Designing a minibinder against a DUF4406 domain-containing protein

An aspartate in a loop of the target, a DUF4406 domain-containing protein, stood out in the binding site: two serines of the starting binder, an 83-residue miniprotein, converged on it with hydrogen bonds.

Target sequence: MTKLFISQPMRGRRMADIVRERKTLVADAAVALQEDEIAVLDTLFDDTDATPLALLARALGKLAEADAVIFAPGWETARGCRMEHLAAEEYGIRIVEG

Starting binder sequence: SSPEERSVERLEELIQALDDMLELFGSYMSISDDSARLFDRAVDEVEDIVANLPVPPGDGEDFLRKAAENTAKFEALFKRKNQ

Predicted complex (target, then binder):
């Protein structure tokens, strides 16, 4: 089963909107990968004590497990998404076009 | 809108978010404790808002039932995904 990482801007957004967008991105990735089922890596971190860099480090750990990554529309505006995109490119993780 | 109308709108949003979380988490390899806490906080918020609704709380009982149904579904899903 293909392991999917989702890179999504979250700052200033309601959790309901984040979750709804993730549902759409999972569906988009399944179509692009031509797979009926994919396994999503859980990156909805809820750690109010962690620094942004520490959260990025946790996210990069999950990205290292991934077979593919999909980027939400507007990812370019979010520092964390840009770092994840660079990591995917430089370390050869497949980027799914959504 | 009135405070009561805003509370009902928030309750509807929270129930929808719980439904969306269940659908999303169905695709997960495993569900983290962080994700479980996010789900639980949404349930807690439903309970808190209903507890502060004006008396009598007719619609409040319906929202509590929906949250309890979602909690039961989440617990079954969590067990399945993490075993």
């Amino acid at each position: 089963m293909t392991k999917l990482f989702i890179s999504q801007p979250m700052r200033g957004r309601r959790m309901a909107d984040i979750v709804r967008e993730r549902k759409t991105l999972v569906a988009d990735a399944a179509v692009a990968l031509q797979e009926d089922e994919i396994a999503v890596l859980d990156t909805l971190f809820d750690d109010t004590d962690a620094t942004p860099l520490a959260l990025l480090a946790r996210a990069l750990g999950k990205l290292a497990e991934a077979d593919a990554v999909i980027f939400a529309p507007g990812w370019e505006t979010a520092r964390g998404c840009r770092m994840e995109h660079l990591a995917a490119e430089e370390y050869g993780i497949r980027i799914v076009e959504g | 809108s009135s405070p009561e109308e805003r509370s009902v709108e928030r309750l509807e949003e929270l129930i929808q978010a719980l439904d969306d979380m269940l659908e999303l988490f169905g695709s997960y390899m495993s569900i983290s404790d962080d994700s479980a806490r996010l789900f639980d906080r949404a349930v807690d918020e439903v309970e808190d808002i209903v507890a502060n609704l004006p008396v009598p709380p007719g619609d409040g009982e319906d929202f509590l039932r929906k949250a309890a149904e979602n909690t039961a579904k989440f617990e079954a899903l969590f067990k399945r995904k993490n075993q």

That aspartate was the target's Asp42, held by the binder's Ser32 and Ser35. The binder's first helix lay against a target helix bearing Ala16, Val19, Arg22 and Lys23. Its connecting loop ran along the target's Val40, and its second helix met the target's Leu44, Phe45 and Asp46.

Every structure and outcome here was computed, with a model's assessment of the interface standing in for any laboratory measurement. Each candidate carried one binder mutation and was compared with the working design, the best sequence up to that point.

1. Y28W lowered predicted affinity sharply. Tyr28, in the binder's loop, had rested against the target's Val40 and Asp42. With tryptophan there, the model could not place the binder reliably, so no new contacts could be read. The double ring may have been too bulky for the space, and the starting sequence remained the working design.

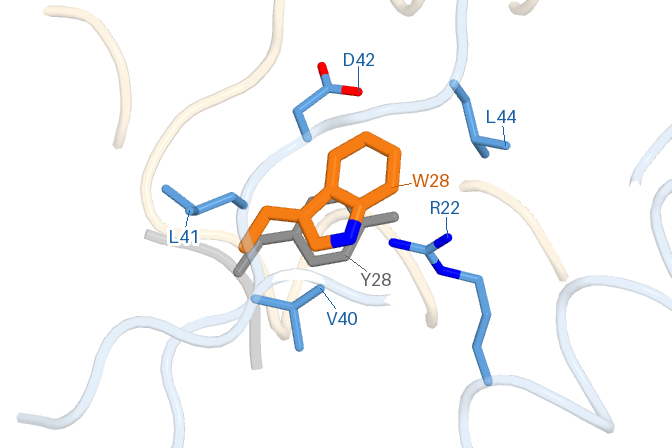
Y28W near the target's Val40, Asp42 and Leu44, with the old side chain gray, the new one orange and target residues blue. Only one of the repeated predictions is pictured each time, with dashes for its possible hydrogen bonds; the text follows the consensus of the predictions, so the two can differ.

2. D20E caused a large fall in predicted affinity. Asp20, in the binder's first helix, had lain against the target's Lys23 and formed a salt bridge with it. Glutamate kept the charge but added a methylene group, and no dependable binding mode emerged. The position of the carboxylate apparently mattered, so aspartate stayed.

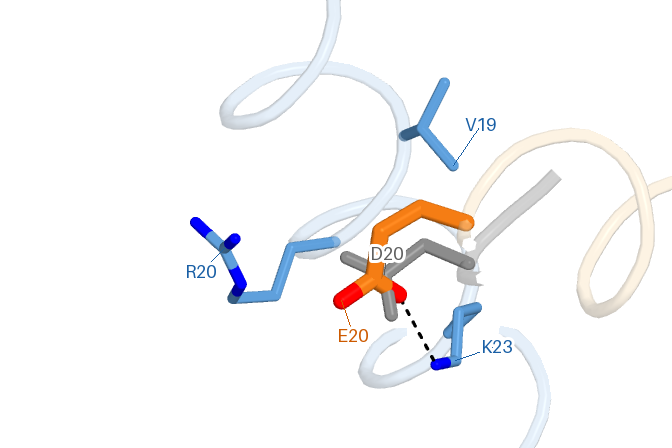
D20E with the target's Val19, Arg20 and Lys23.

3. With S35R, predicted affinity dropped steeply. Ser35, in the binder's second helix, had hydrogen-bonded to the target's Asp42. Arginine can pair with aspartate, but this complex could not be modelled with confidence. A long side chain probably had no room where a small hydroxyl had fitted, and the mutation was discarded.

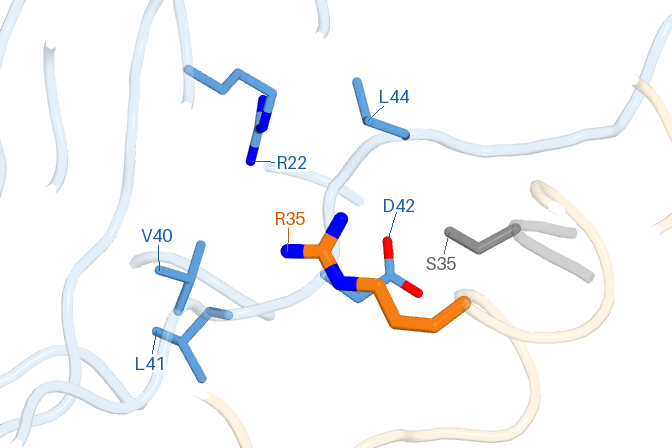
S35R beside the target's Leu41, Asp42 and Leu44.

4. M29E raised predicted affinity. Met29, in the binder's loop, had touched the target's Lys3 and Ala39 while its backbone hydrogen-bonded to that of Val40. Glutamate preserved the backbone bond and made a salt bridge with Lys3. The new charge pair seemed to outweigh any repulsion from the target's nearby Glu65, and this candidate became the working design.

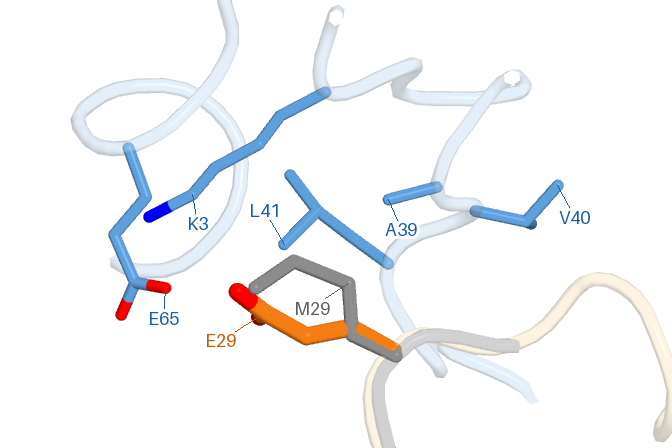
M29E among the target's Lys3, Ala39, Val40 and Glu65.

5. E23D left predicted affinity about level. Glu23, in the binder's first helix, had leaned on the target's Lys23 and formed a salt bridge with it, and aspartate did both as well. Unlike binder position 20, this position seemed to accept an acid of either length. The working design kept glutamate.

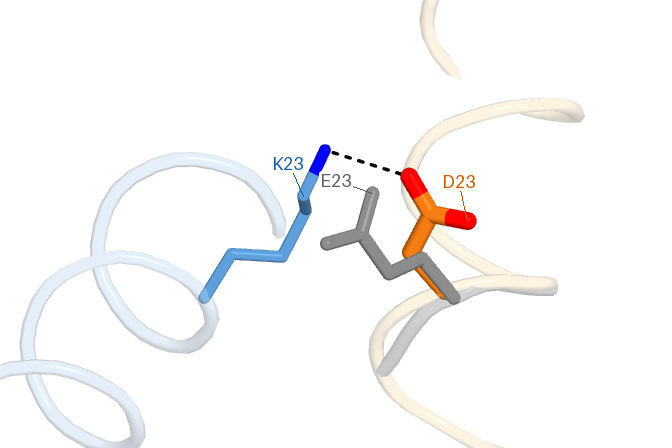
E23D next to the target's Lys23.

6. I31A brought a steep fall in predicted affinity. Ile31, in the binder's loop, had only grazed the target's Asp42, yet alanine left the binder without a trustworthy placement. So faint a contact did not explain the loss. The isoleucine, which was retained, may have supported the shape of the binder's own loop.

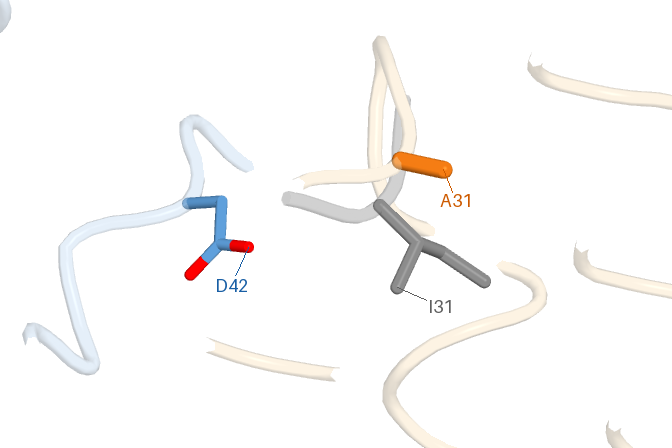
I31A near the target's Asp42.

7. Predicted affinity rose with Y28F. Like tyrosine, phenylalanine in the binder's loop lay against the target's Val40 and Asp42, but it also reached Leu44, and the binder's Phe25 regained a contact with Leu44 seen in the starting design. Removing the hydroxyl probably let the ring settle into this nonpolar patch without the bulk of tryptophan. The working design now carried Y28F and M29E.

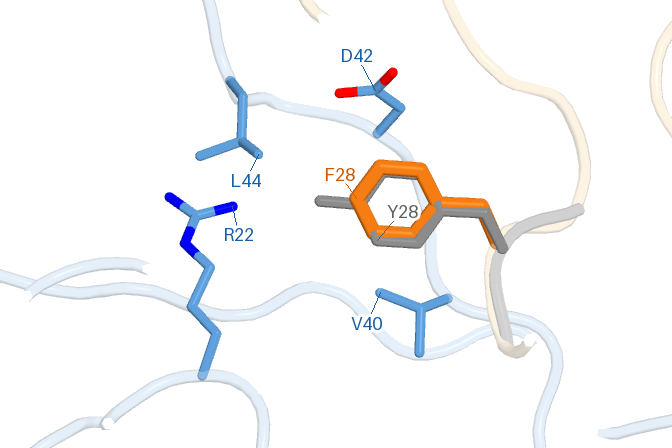
Y28F with the target's Arg22, Val40, Asp42 and Leu44.

8. E23R sent predicted affinity far down. The binder's Glu23 had paired with the target's Lys23, whereas arginine merely brushed Val19. The binder's Asp20 also lost its hold on Lys23, and its Met21 left Val19. A new hydrogen bond from the binder's Arg41 to the target's Thr48 did not compensate. Since either acid had served here, a positive charge facing the lysine was the likely cause, and glutamate stayed.

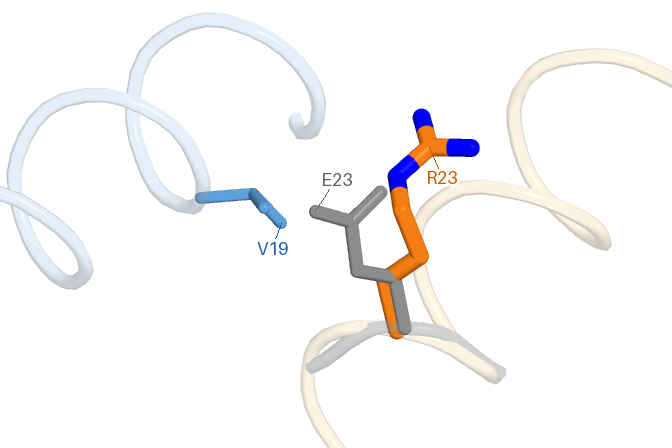
E23R near the target's Val19, with the old binder laid onto the new pose.

9. E29A produced a large drop in predicted affinity. Alanine kept the binder's backbone hydrogen bond to the target's Val40 but gave up both the salt bridge and the close contact with Lys3. The binder's Ser27 also stopped nestling against Val40, and its Arg10 came near the target's similarly charged Arg14. The backbone bond alone appeared insufficient, and Glu29 was kept.

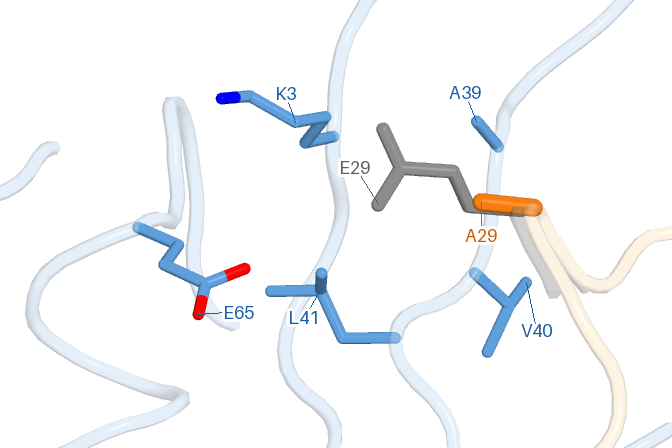
E29A with the target's Lys3, Ala39, Val40 and Glu65.

10. S27T made no appreciable difference to predicted affinity. Ser27, at the end of the binder's first helix, had sat against the target's Val40 and shared a backbone hydrogen bond with it. Threonine reproduced both interactions, as might be expected when the bond belonged to the main chain. Its extra methyl group offered no evident gain, so serine remained.

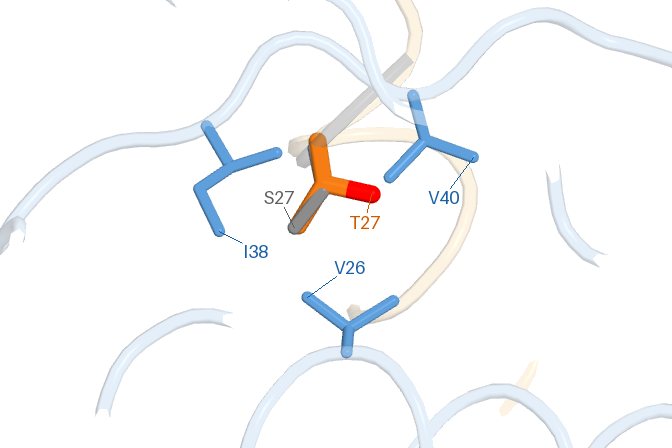
S27T near the target's Val26, Ile38 and Val40.

11. After S30A, predicted affinity was essentially unchanged. Serine and alanine at this position in the binder's loop each made only glancing contact with the target's Asp42. The hydroxyl therefore seemed dispensable, though nothing was gained by removing it, and the working design stood.

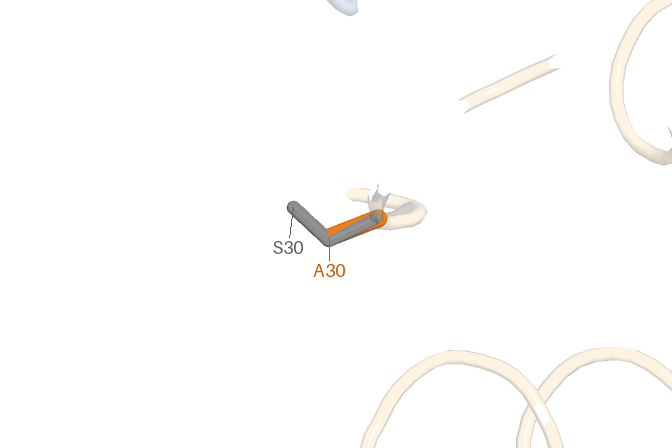
S30A, with no target residue close enough to be drawn.

12. E29P reduced predicted affinity. Proline in the binder's loop touched the target's Ala39 but lost the salt bridge to Lys3 and the backbone bond to Val40, in keeping with its lack of both a charge and an amide hydrogen. Elsewhere, the binder's Glu13 met the target's Ala16 and approached the similarly charged Asp17. The contacts did not explain why proline cost less than alanine had. Glu29 again stayed.

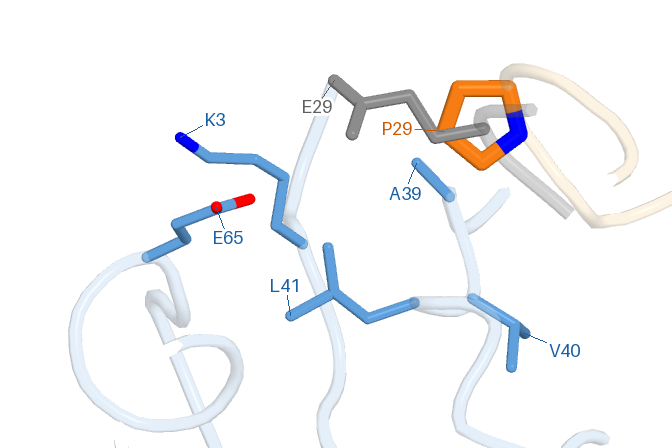
E29P among the target's Lys3, Ala39, Val40 and Glu65.

13. Predicted affinity fell heavily with F28V. The binder's Phe28 had spanned the target's Val40, Asp42 and Leu44, and with valine no credible arrangement of the complex was found. Valine was nonpolar too, but probably too short to cover the same surface. The working design kept its aromatic ring.

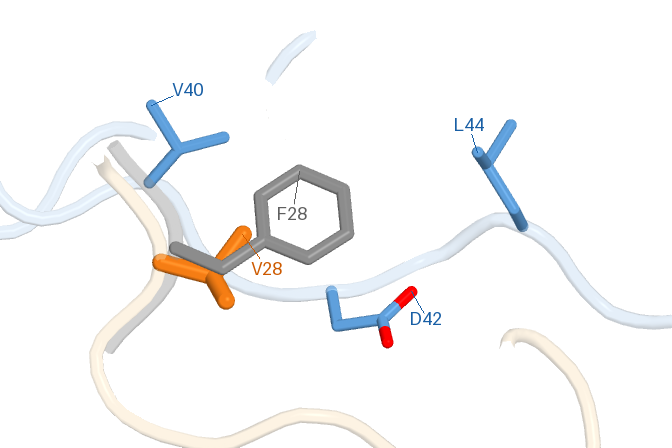
F28V beside the target's Val40, Asp42 and Leu44.

14. S35A lowered predicted affinity. Alanine could not make the hydrogen bond that the binder's Ser35 had offered the target's Asp42, and it only skimmed Asp42 and Leu44. The binder's Arg10 also drew near the target's Arg14, a pairing of like charges. Small size alone seemed not to satisfy this position, so serine was retained.

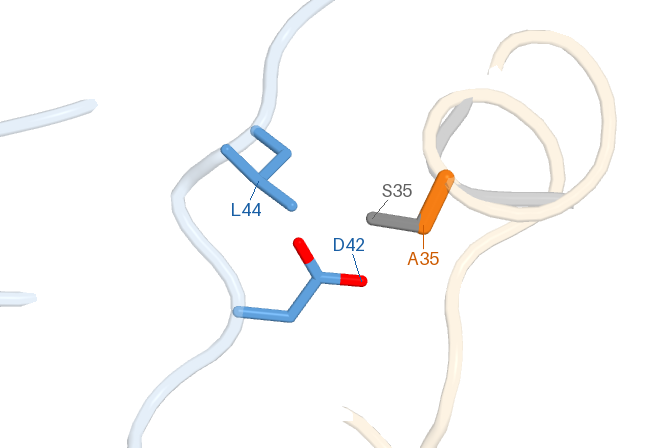
S35A with the target's Asp42 and Leu44.

15. F28W cut predicted affinity severely. The contacts of the binder's Phe28 with the target's Val40, Asp42 and Leu44 gave way to a complex too uncertain to interpret. Tryptophan had now fared poorly in two sequence backgrounds. Together with the valine result, this suggested a space sized for a single six-membered ring, and Phe28 stayed.

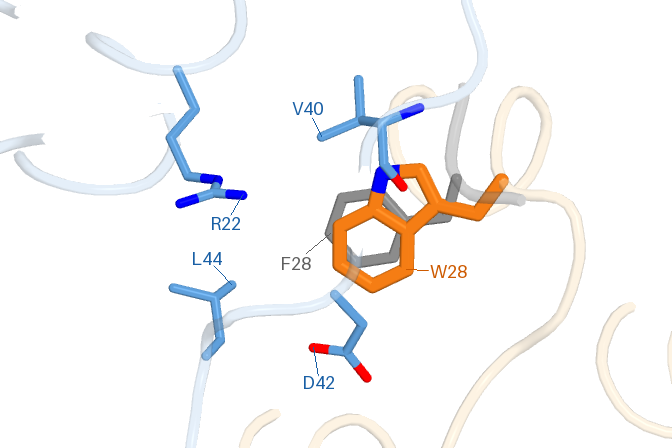
F28W near the target's Arg22, Val40, Asp42 and Leu44.

16. F25L led to a large decline in predicted affinity. Phe25, in the binder's first helix, had pressed against the target's Leu44, whereas leucine made no consistent contact with the target. The binder's Met21 picked up the target's Met15, but that did not offset the loss. The ring's reach was probably needed, and phenylalanine remained.

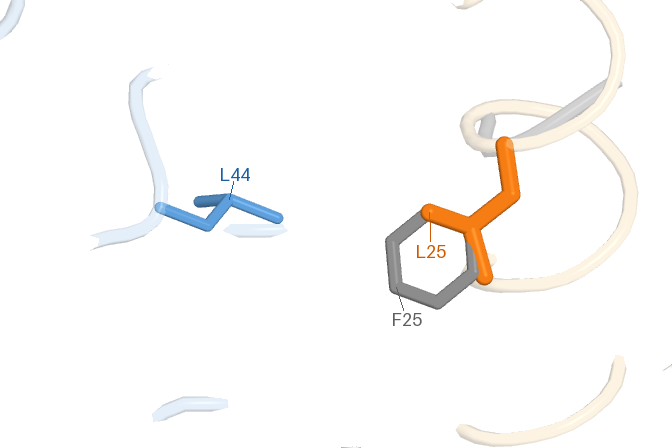
F25L next to the target's Leu44.

17. With I31K, predicted affinity plunged. The binder's Ile31 had made only marginal contact with the target's Asp42, and although lysine offered a complementary charge, the model found no reliable way to seat the binder. Target contacts again gave no explanation. The losses with both alanine and lysine suggested that the loop relied on a sizeable hydrophobic side chain here, and isoleucine was kept.

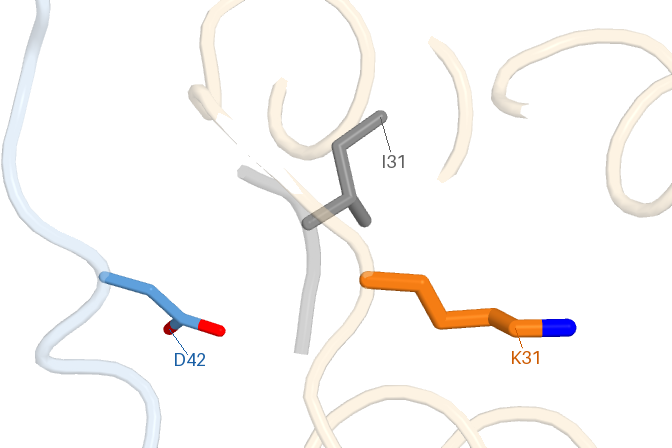
I31K beside the target's Asp42.

18. S35N brought predicted affinity down. Asparagine still hydrogen-bonded to the target's Asp42, as serine had, but the binder's Phe25 and Phe28 both lost Leu44, and its Glu29 no longer lay snugly against the target's Lys3. The binder's Arg10 and Glu13 also approached like charges, the target's Arg14 and Asp17, with Glu13 touching Ala16. The larger side chain may have preserved its own bond by shifting the surrounding interface, so Ser35 stayed.

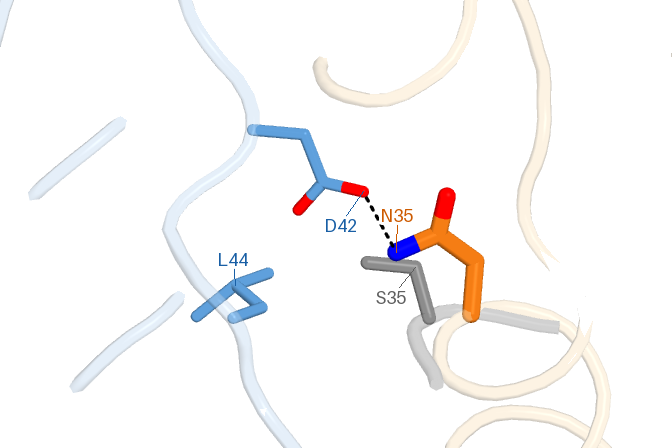
S35N with the target's Asp42 and Leu44.

19. A17L increased predicted affinity. Ala17, in the binder's first helix, had touched only the target's Ala16. Leucine extended to Met15 and Val19 as well, and the binder's Met21 gained a contact with Met15. The larger side chain probably buried nonpolar surface on the target helix that alanine had left uncovered, and this candidate became the working design.

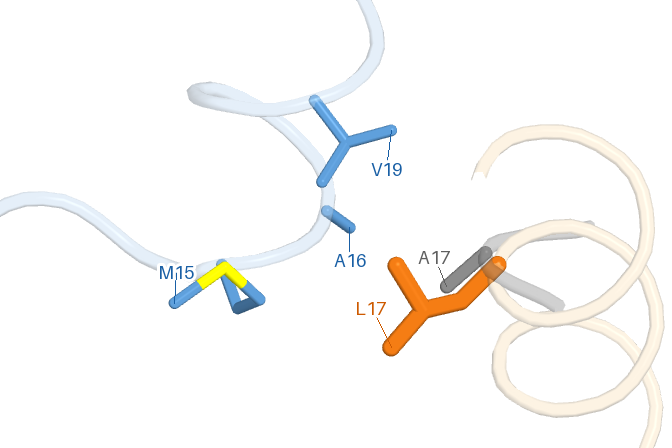
A17L against the target's Met15, Ala16 and Val19.

The best design overall combined A17L, Y28F and M29E. Its interface was modelled with confidence, and its predicted affinity was far higher than that of the starting binder.

Final binder sequence: SSPEERSVERLEELIQLLDDMLELFGSFESISDDSARLFDRAVDEVEDIVANLPVPPGDGEDFLRKAAENTAKFEALFKRKNQ

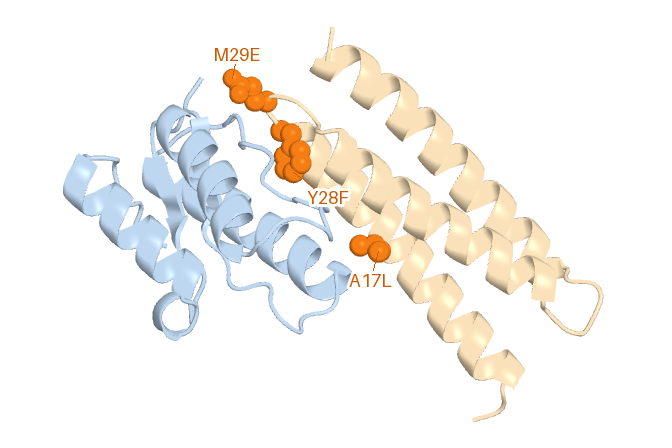
The whole final complex, with the target pale blue, the binder pale orange and the side chains that differed from the start as orange spheres.

Against this target, the predictions favored nonpolar side chains of well-matched size in two places: leucine at binder position 17 over the target's Met15, Ala16 and Val19, and phenylalanines at positions 25 and 28 against the target's Leu44. They also favored acids facing the target's lysines, with glutamate at 29 for Lys3, and aspartate at 20 and either acid at 23 for Lys23. The target's Asp42 was best served by a small hydrogen-bonding serine at 35, and the binder's loop by isoleucine at 31. The binder's backbone at 27 and 29 bonded to the target's Val40, while positions 27 and 30 tolerated the small substitutions tried. The binder's Ser32, Asp34, Leu38 and Arg41 held contacts along the target's loop but were never varied.

The changes to avoid, according to the predictions, were a longer acid at binder position 20, a positive charge at 23, leucine in place of the ring at 25, tryptophan or valine at 28, loss of the acid at 29, a small or charged residue at 31, and either added bulk or loss of the hydroxyl at 35.